Student: A tryptophan sits on a strand of the site we are aiming at, in the P/Homo B domain of the Aeromonas sobria extracellular serine protease.

The target is: LPPLVQLPWQKINVTGSAAAIADVGNSPTSSTTRIATPLTVEAVQVMVSLDHQRLPDLLIELVSPAGTRSILLSPFNSLVGQSLDQQQLGFVRTKGLRDMRMLSNKFYGESAQGTWRLEVTDVANGTRQVSLLNRETRERTTLTERNNRQPGKLISWSLRVLGHDAN

The starting 86-residue minibinder is: SEEYYLGLPPDRFLRELRALADAPELNDAEARLALRAYVRAYGPGEGPKDPRFRRVLEAMQRRYAKSPAVAEYLDIILTTVFPPGH

A model of the two together, with the target as the first chain:
Amino acid sequence: LPPLVQLPWQKINVTGSAAAIADVGNSPTSSTTRIATPLTVEAVQVMVSLDHQRLPDLLIELVSPAGTRSILLSPFNSLVGQSLDQQQLGFVRTKGLRDMRMLSNKFYGESAQGTWRLEVTDVANGTRQVSLLNRETRERTTLTERNNRQPGKLISWSLRVLGHDAN
Amino acid sequence: SEEYYLGLPPDRFLRELRALADAPELNDAEARLALRAYVRAYGPGEGPKDPRFRRVLEAMQRRYAKSPAVAEYLDIILTTVFPPGH
């Protein structure tokens, strides 16, 4: 049917469980939640809170009941977790995400009914250097980031699904 | 139709969104279709972060605050594509 036909709009919110984030070389850490409603998906927002020593090493993916995969956070993004340090006039990097919202349009037209799975994968280990630029002083700061062996933790996550009735 | 919005170049799409924000009467159905198209075209970090879109979407958010279907789309877009403290 055409998209202009007035179909009843719906919103679904569900939460998933905490999990330890496994080190590189292990299977992805996964956490699931279920949606009972056969809603036709239009948009999906994921909100994630987690701890991890090196946020750019993480790949975060969402898997729909149909098995469609959507990357929510690509690894090696040097900007993830950066914040401005006014006293040092530069960026620093946090070791966690708190209520980070990510949108996916990869599930448009799928049924929301079934099991949704969040996968968090640590894709790198070892030492690396990251260059940050202080925009005010134009000074570059090099950070040495080690992947120490403490496991991270997926603290919580939730889905907001917008869609319309499947009929 | 949603396909109309999906076919627009960015400047024309911006004008259409502006028109919905400025229209004398609210048009929830049309606004929802335009915002669905926005998400399909410019979803999670794959679309451009054009500040002109942010200003129009914020204007729509104020105008459609009492329209739940439209407001939820705007909340998702403005909290994800244009996060606070940009």
């Amino acid at each position: 049917l055409p998209p202009l036909v007035q179909l009843p709009w719906q919103k679904i919110n569900v939460t998933g469980s905490a999990a330890a984030i496994a080190d590189v070389g292990n299977s992805p850490t996964s956490s699931t939640t279920r949606i009972a409603t056969p809603l036709t998906v239009e948009a999906v927002q994921v909100m994630v809170s987690l701890d991890h020593q090196r946020l750019p090493d993480l790949l975060i993916e969402l898997v729909s009941p149909a098995g469609t995969r959507s990357i929510l956070l690509s690894p090696f993004n040097s900007l993830v977790g950066q914040s401005l340090d006014q006293q040092q006039l530069g960026f620093v990097r946090t070791k966690g995400l708190r209520d980070m919202r990510m949108l996916s349009n990869k599930f448009y037209g799928e049924s929301a009914q079934g099991t949704w799975r969040l996968e968090v994968t640590d894709v790198a280990n070892g030492t690396r250097q990251v260059s940050l630029l202080n925009r005010e002083t134009r000074e570059r700061t090099t950070l040495t980031e080690r992947n120490n062996r403490q496991p991270g933790k997926l603290i919580s996550w939730s889905l907001r699904v917008l869609g319309h009735d499947a009929n | 139709s949603e396909e109309y919005y999906l076919g627009l170049p960015p400047d024309r799409f911006l004008r259409e969104l502006r028109a919905l924000a400025d229209a004398p009467e609210l048009n929830d159905a049309e606004a929802r279709l335009a915002l669905r198209a926005y998400v399909r075209a410019y979803g999670p970090g794959e679309g451009p972060k054009d500040p002109r879109f942010r200003r129009v979407l914020e204007a729509m958010q104020r105008r459609y605050a009492k329209s739940p279907a439209v407001a939820e789309y705007l909340d998702i877009i403005l909290t994800t594509v244009f996060p606070p403290g940009h």

How do they meet?

Tutor: Binder helices 3 and 5 cover that tryptophan, Trp9, along with the target's hydrophobic Leu103 and Leu162, polar Gln45, and charged Glu42 and Arg160. Every structure and binding outcome here is computed rather than measured. Each design edits the baseline, meaning the best binder so far.

Student: Is Glu2→Met + Val39→Gln good or bad news for binding?

Tutor: Bad: it is predicted to be far worse. Originally, Glu2 hydrogen-bonds to target Tyr108, and Val39 rests against target Leu103. The edited binder has no reliable placement, and neither edit can be blamed alone.

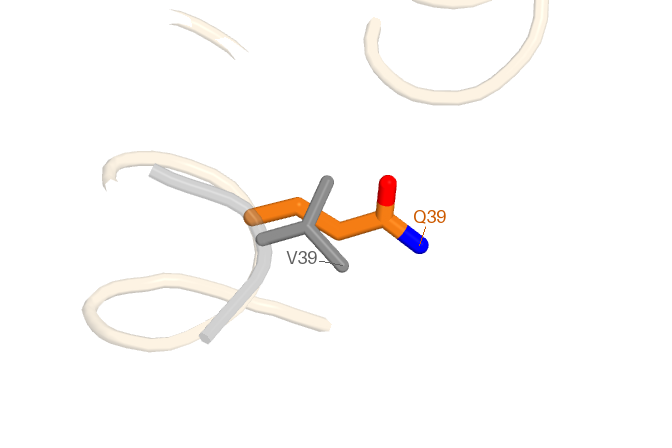
Val39→Gln, with the old binder overlaid on the new pose, shows the old side chain gray and the new orange; target residues, blue elsewhere, are too distant to draw. These views use one predicted model apiece and draw its polar contacts as dashes; the text goes by what most predictions agree on, which may be fewer bonds.

Student: Were the binder to carry Val39→Ile, how would it fare?

Tutor: Likely on par with the baseline. On helix 3, isoleucine keeps the contact with target Leu103 and the backbone hydrogen bond to Asn105. It also reaches target Ala43, without evident benefit, so valine stays.

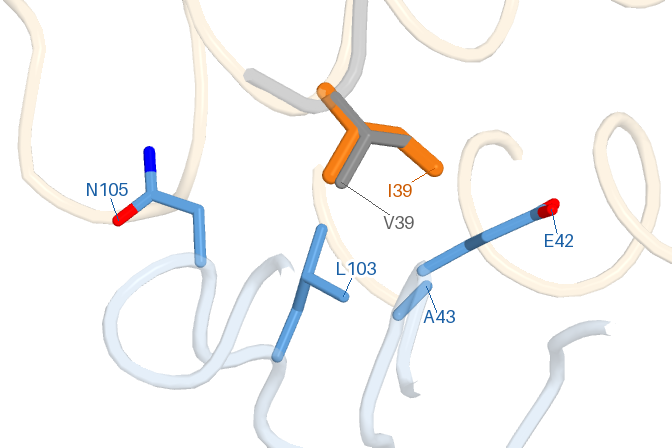
Val39→Ile beside target Glu42, Ala43, Leu103 and Asn105.

Student: Should I worry about Arg40→Tyr, or welcome it?

Tutor: Binding is predicted to worsen slightly. Either residue lies against target Tyr108 and bonds through its backbone to target Asn105, so the contacts leave the dip unexplained.

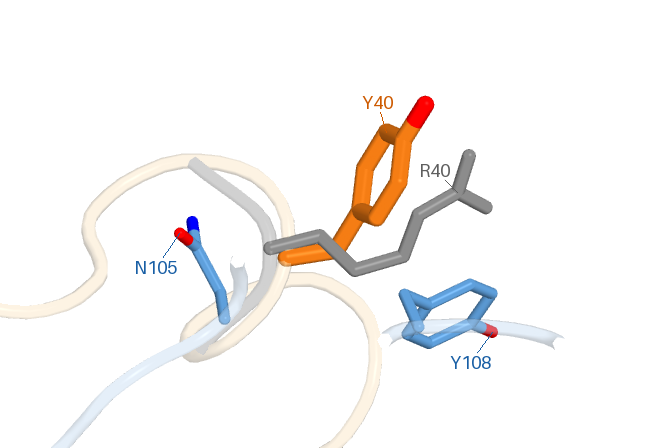
Arg40→Tyr beside target Asn105 and Tyr108.

Student: What's the verdict on Arg36→Met + Thr80→Lys?

Tutor: Unfavorable: much weaker predicted binding, with no dependable pose. Arg36 ordinarily forms a salt bridge with target Glu42 and a hydrogen bond to Tyr108, while Thr80 touches target Arg101, Met102 and Leu103. Losing the bridge could hurt, as could putting lysine beside a positive arginine.

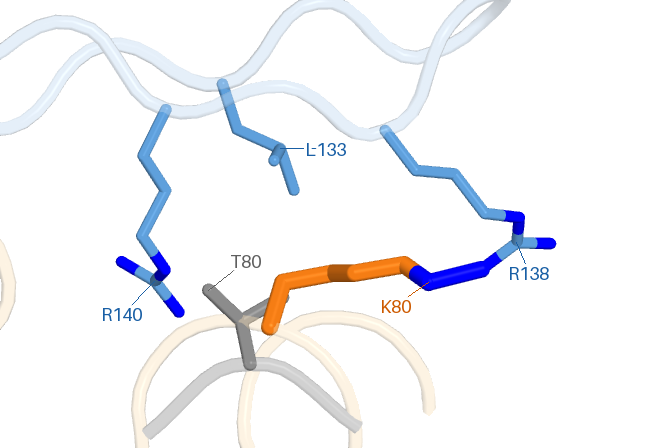
Thr80→Lys, with the old binder overlaid on the new pose, near target Leu133, Arg138 and Arg140.

Student: Is Leu33→Ile enhancing, neutral or detrimental?

Tutor: Neutral, as modelled. Neither side chain at this helix 3 position steadily touches the target, which may be why moving the branch matters little.

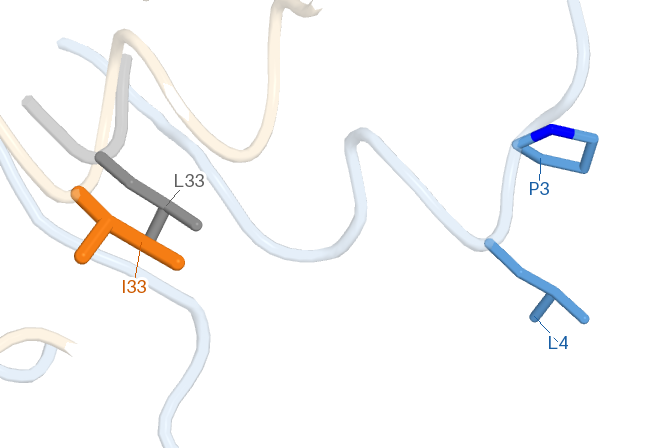
Leu33→Ile with target Pro3 and Leu4.

Student: What is the expected outcome of Ala69→Ile?

Tutor: Binding is expected to stay about the same. Both residues meet target Trp9 from helix 5, so extra bulk seems unnecessary. Elsewhere, binder Val39 trades target Leu103 and Asn105 for Ala43. The starting design remains the baseline.

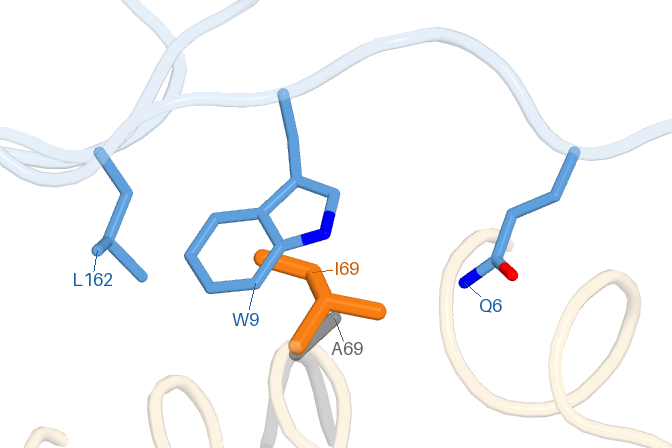
Ala69→Ile with target Gln6, Trp9 and Leu162.

Student: Is Thr80→Ser good or bad news?

Tutor: Good: predicted binding improves, and this becomes the baseline. Serine keeps target Met102 and Leu103, leaves Arg101 and gains a hydrogen bond to Gln45. Dropping the methyl may let the hydroxyl settle against that amide. The gain comes despite binder Asp75 losing its salt bridge to target Arg101.

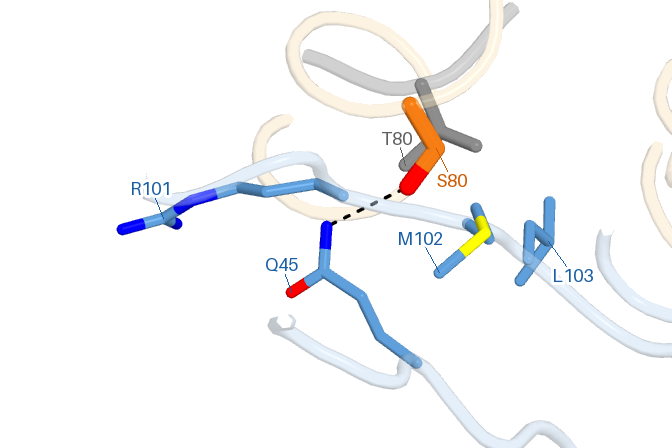
Thr80→Ser among target Gln45, Arg101, Met102 and Leu103.

Student: How would a binder carrying Glu72→Trp + Asp75→Tyr fare?

Tutor: Far worse than the baseline, by prediction, and without a trustworthy pose. Both helix 5 acids pair with target Arg160, and Glu72 also with target Lys11. Bulky neutral rings cannot replace those salt bridges, a plausible cause, though the edits' shares are unknown.

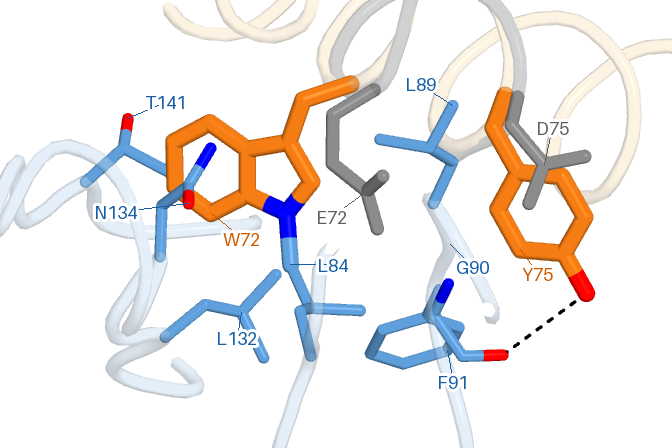
Glu72→Trp + Asp75→Tyr, with the old binder overlaid on the new pose, near target Leu84, Leu89, Phe91 and Leu132.

Student: Should I worry about Val39→Trp, or welcome it?

Tutor: Binding is predicted to worsen. Tryptophan gives up target Leu103, touches Ala43, Ser104, Asn105 and Tyr108, and hydrogen-bonds to the Glu42 backbone. But the binder shifts, and its Glu72 and Asp75 lose their bridges to target Arg160. The position apparently has room for isoleucine, but not a double ring.

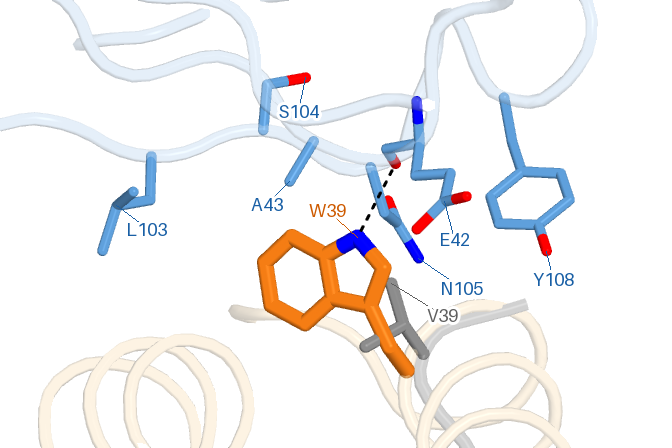
Val39→Trp, with the old binder overlaid on the new pose, among target Glu42, Ala43, Leu103, Asn105 and Tyr108.

Student: What's the verdict on Val39→Ile, now alongside Ser80?

Tutor: Indifferent: no real change is predicted. Again isoleucine adds target Ala43 while keeping Leu103 and Asn105, and again valine stays.

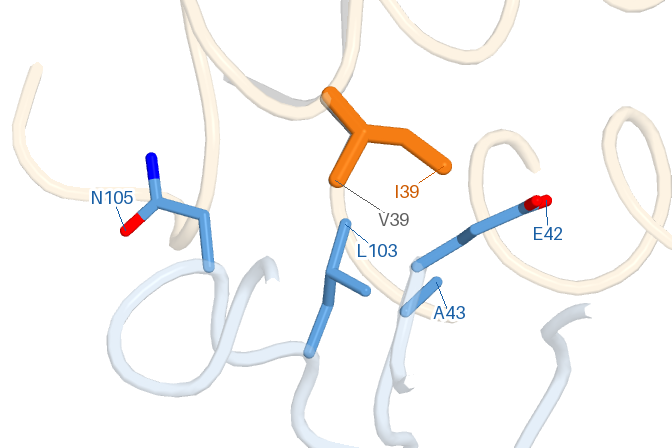
Val39→Ile with target Glu42, Ala43, Leu103 and Asn105.

Student: How would you classify Pro44→Lys?

Tutor: Neutral for computed affinity. Proline and lysine alike only graze target Leu103 and Asn105 from this loop, so the new charge seems to find little to do.

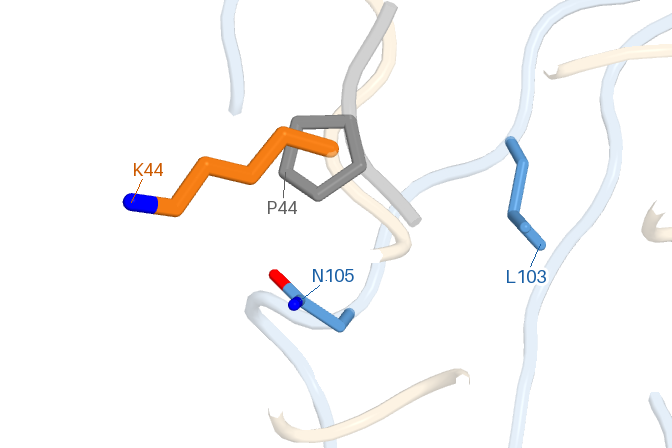
Pro44→Lys near target Leu103 and Asn105.

Student: What should I expect from Arg32→Trp?

Tutor: Essentially unchanged predicted binding, so it isn't kept. Arginine bridges to target Glu42 and hydrogen-bonds to the Leu7 backbone, whereas tryptophan lies against target Leu7, Pro8 and Trp9. Hydrophobic contact may roughly repay the lost polar bonds.

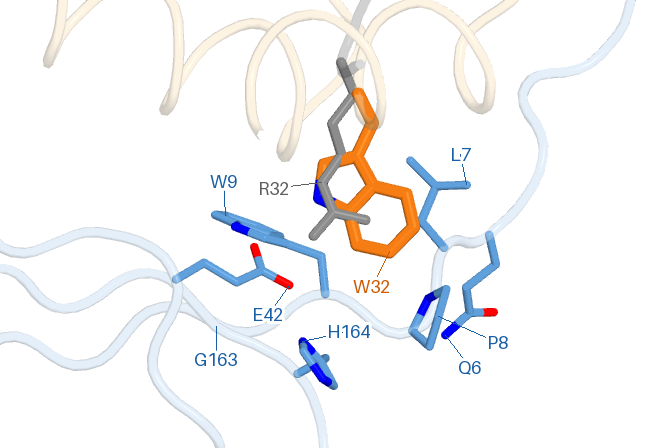
Arg32→Trp beside target Leu7, Pro8, Trp9 and Glu42.

Student: Is Pro48→Tyr good or bad news?

Tutor: Mildly good: predicted binding improves slightly, and Tyr48 joins Ser80 in the baseline. Neither proline nor tyrosine holds a steady target contact here. However, binder Tyr42 now leans on target Leu103 and bonds through its backbone to Asn105. Replacing a rigid proline perhaps lets the loop rearrange.

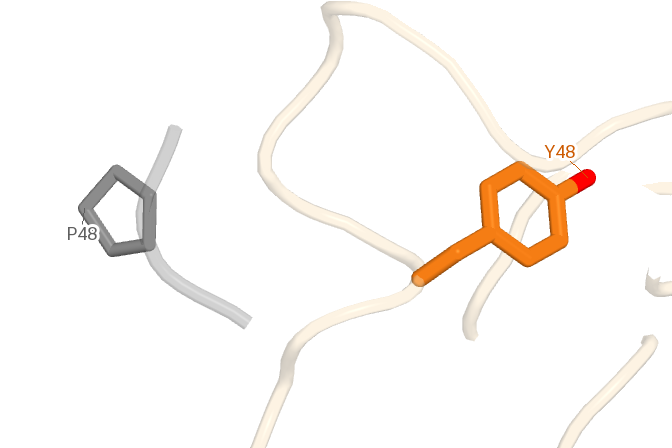
Pro48→Tyr, with the old binder overlaid on the new pose and no target residue near enough to draw.

Student: Were it to carry Arg32→Tyr + Ile76→Met, how would it fare?

Tutor: Slightly better, by prediction, and both edits carry forward. Tyr32 replaces the salt bridge to target Glu42 with a hydrogen bond, loses the bond to Leu7, and nestles against Leu4 and Trp9. Flexible Met76 keeps isoleucine's contacts with target Gln45, Leu103, Arg160 and Leu162, adding Ala43, Val44 and a backbone hydrogen bond to Gln45. Either edit, or both, could supply the gain.

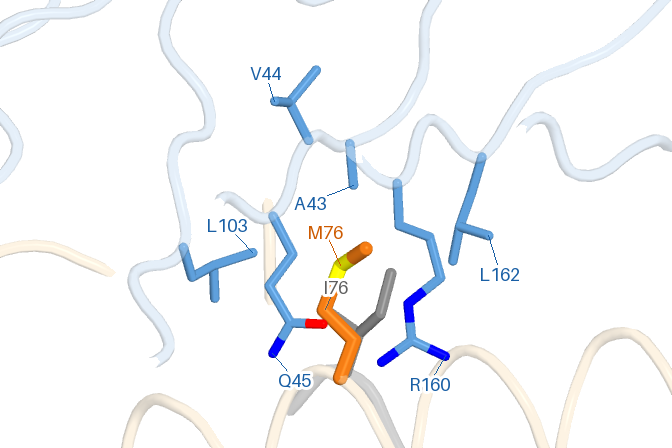
Ile76→Met among target Ala43, Val44, Gln45, Leu103, Arg160 and Leu162.

Student: Should I worry about Tyr73→Lys, or welcome it?

Tutor: Predicted binding is far worse, and no convincing pose emerges. Tyr73 covers target Trp9, Ala43 and Leu162 while hydrogen-bonding to Glu42. Lysine could in principle pair with that acid, but probably cannot replace the ring on such a hydrophobic patch.

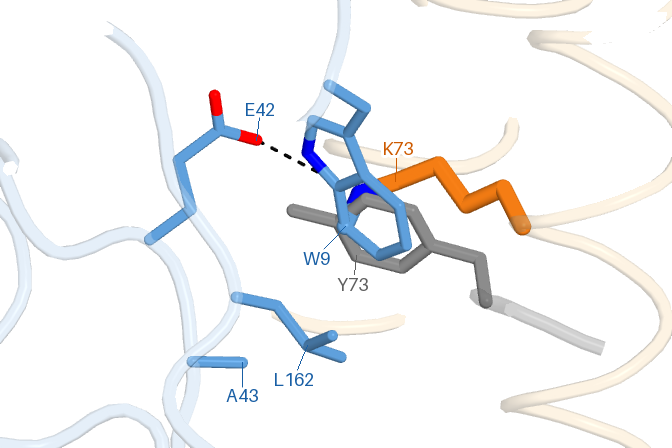
Tyr73→Lys with target Trp9, Glu42, Ala43 and Leu162.

Student: What is the expected outcome of Ala29→Arg?

Tutor: Little change in predicted binding, so alanine stays. The contact moves from target Leu4 to Pro3. The binder's tail gains backbone hydrogen bonds to target Arg135, while its Arg36 loses the bond to target Tyr108, changes that may cancel.

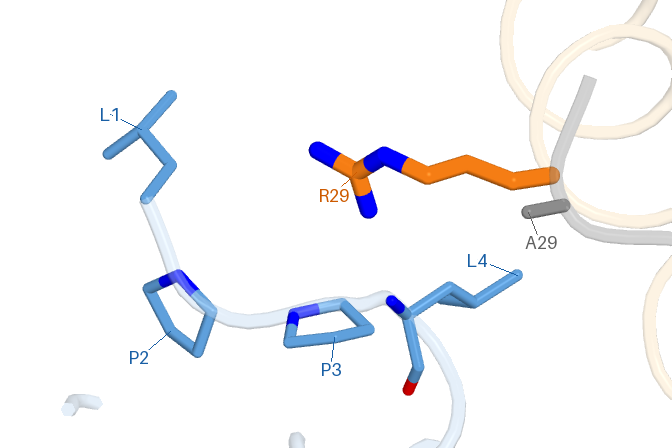
Ala29→Arg near target Leu1, Pro2, Pro3 and Leu4.

Student: Which design is best overall?

Tutor: The one carrying Arg32→Tyr + Pro48→Tyr + Ile76→Met + Thr80→Ser. It is predicted to bind far better than the start, with a confidently modelled interface.

Its sequence is: SEEYYLGLPPDRFLRELRALADAPELNDAEAYLALRAYVRAYGPGEGYKDPRFRRVLEAMQRRYAKSPAVAEYLDMILTSVFPPGH

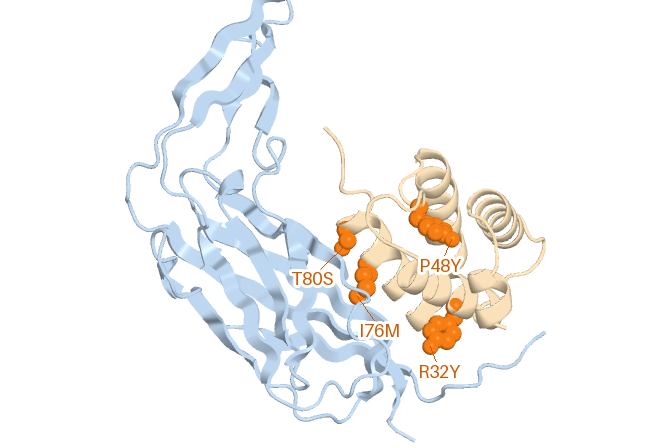
The whole final complex, target pale blue and binder pale orange, with side chains that differ from the start as orange spheres.

Student: So what does this target want from a binder?

Tutor: On helix 5, the predictions favor tyrosine at 73 against target Trp9 and Glu42, and acids at 72 and 75 facing target Lys11, Arg101 and Arg160. They favor a hydrophobic residue such as methionine at 76, between target Leu103 and Leu162, and a small hydroxyl at 80 for target Gln45.

On helix 3, they favor valine or isoleucine at 39 and keeping the arginines at 36 and 40, near target Glu42 and Tyr108. Position 32 accepts arginine or an aromatic ring, and tyrosine at loop position 48 seems to help indirectly.

They argue against tryptophan at 39, lysine at 73, and swapping the acids at 72 and 75 together for rings. The pairs Glu2→Met + Val39→Gln and Arg36→Met + Thr80→Lys are also disfavored, while larger side chains tried at 29, 44 and 69 bring no predicted gain.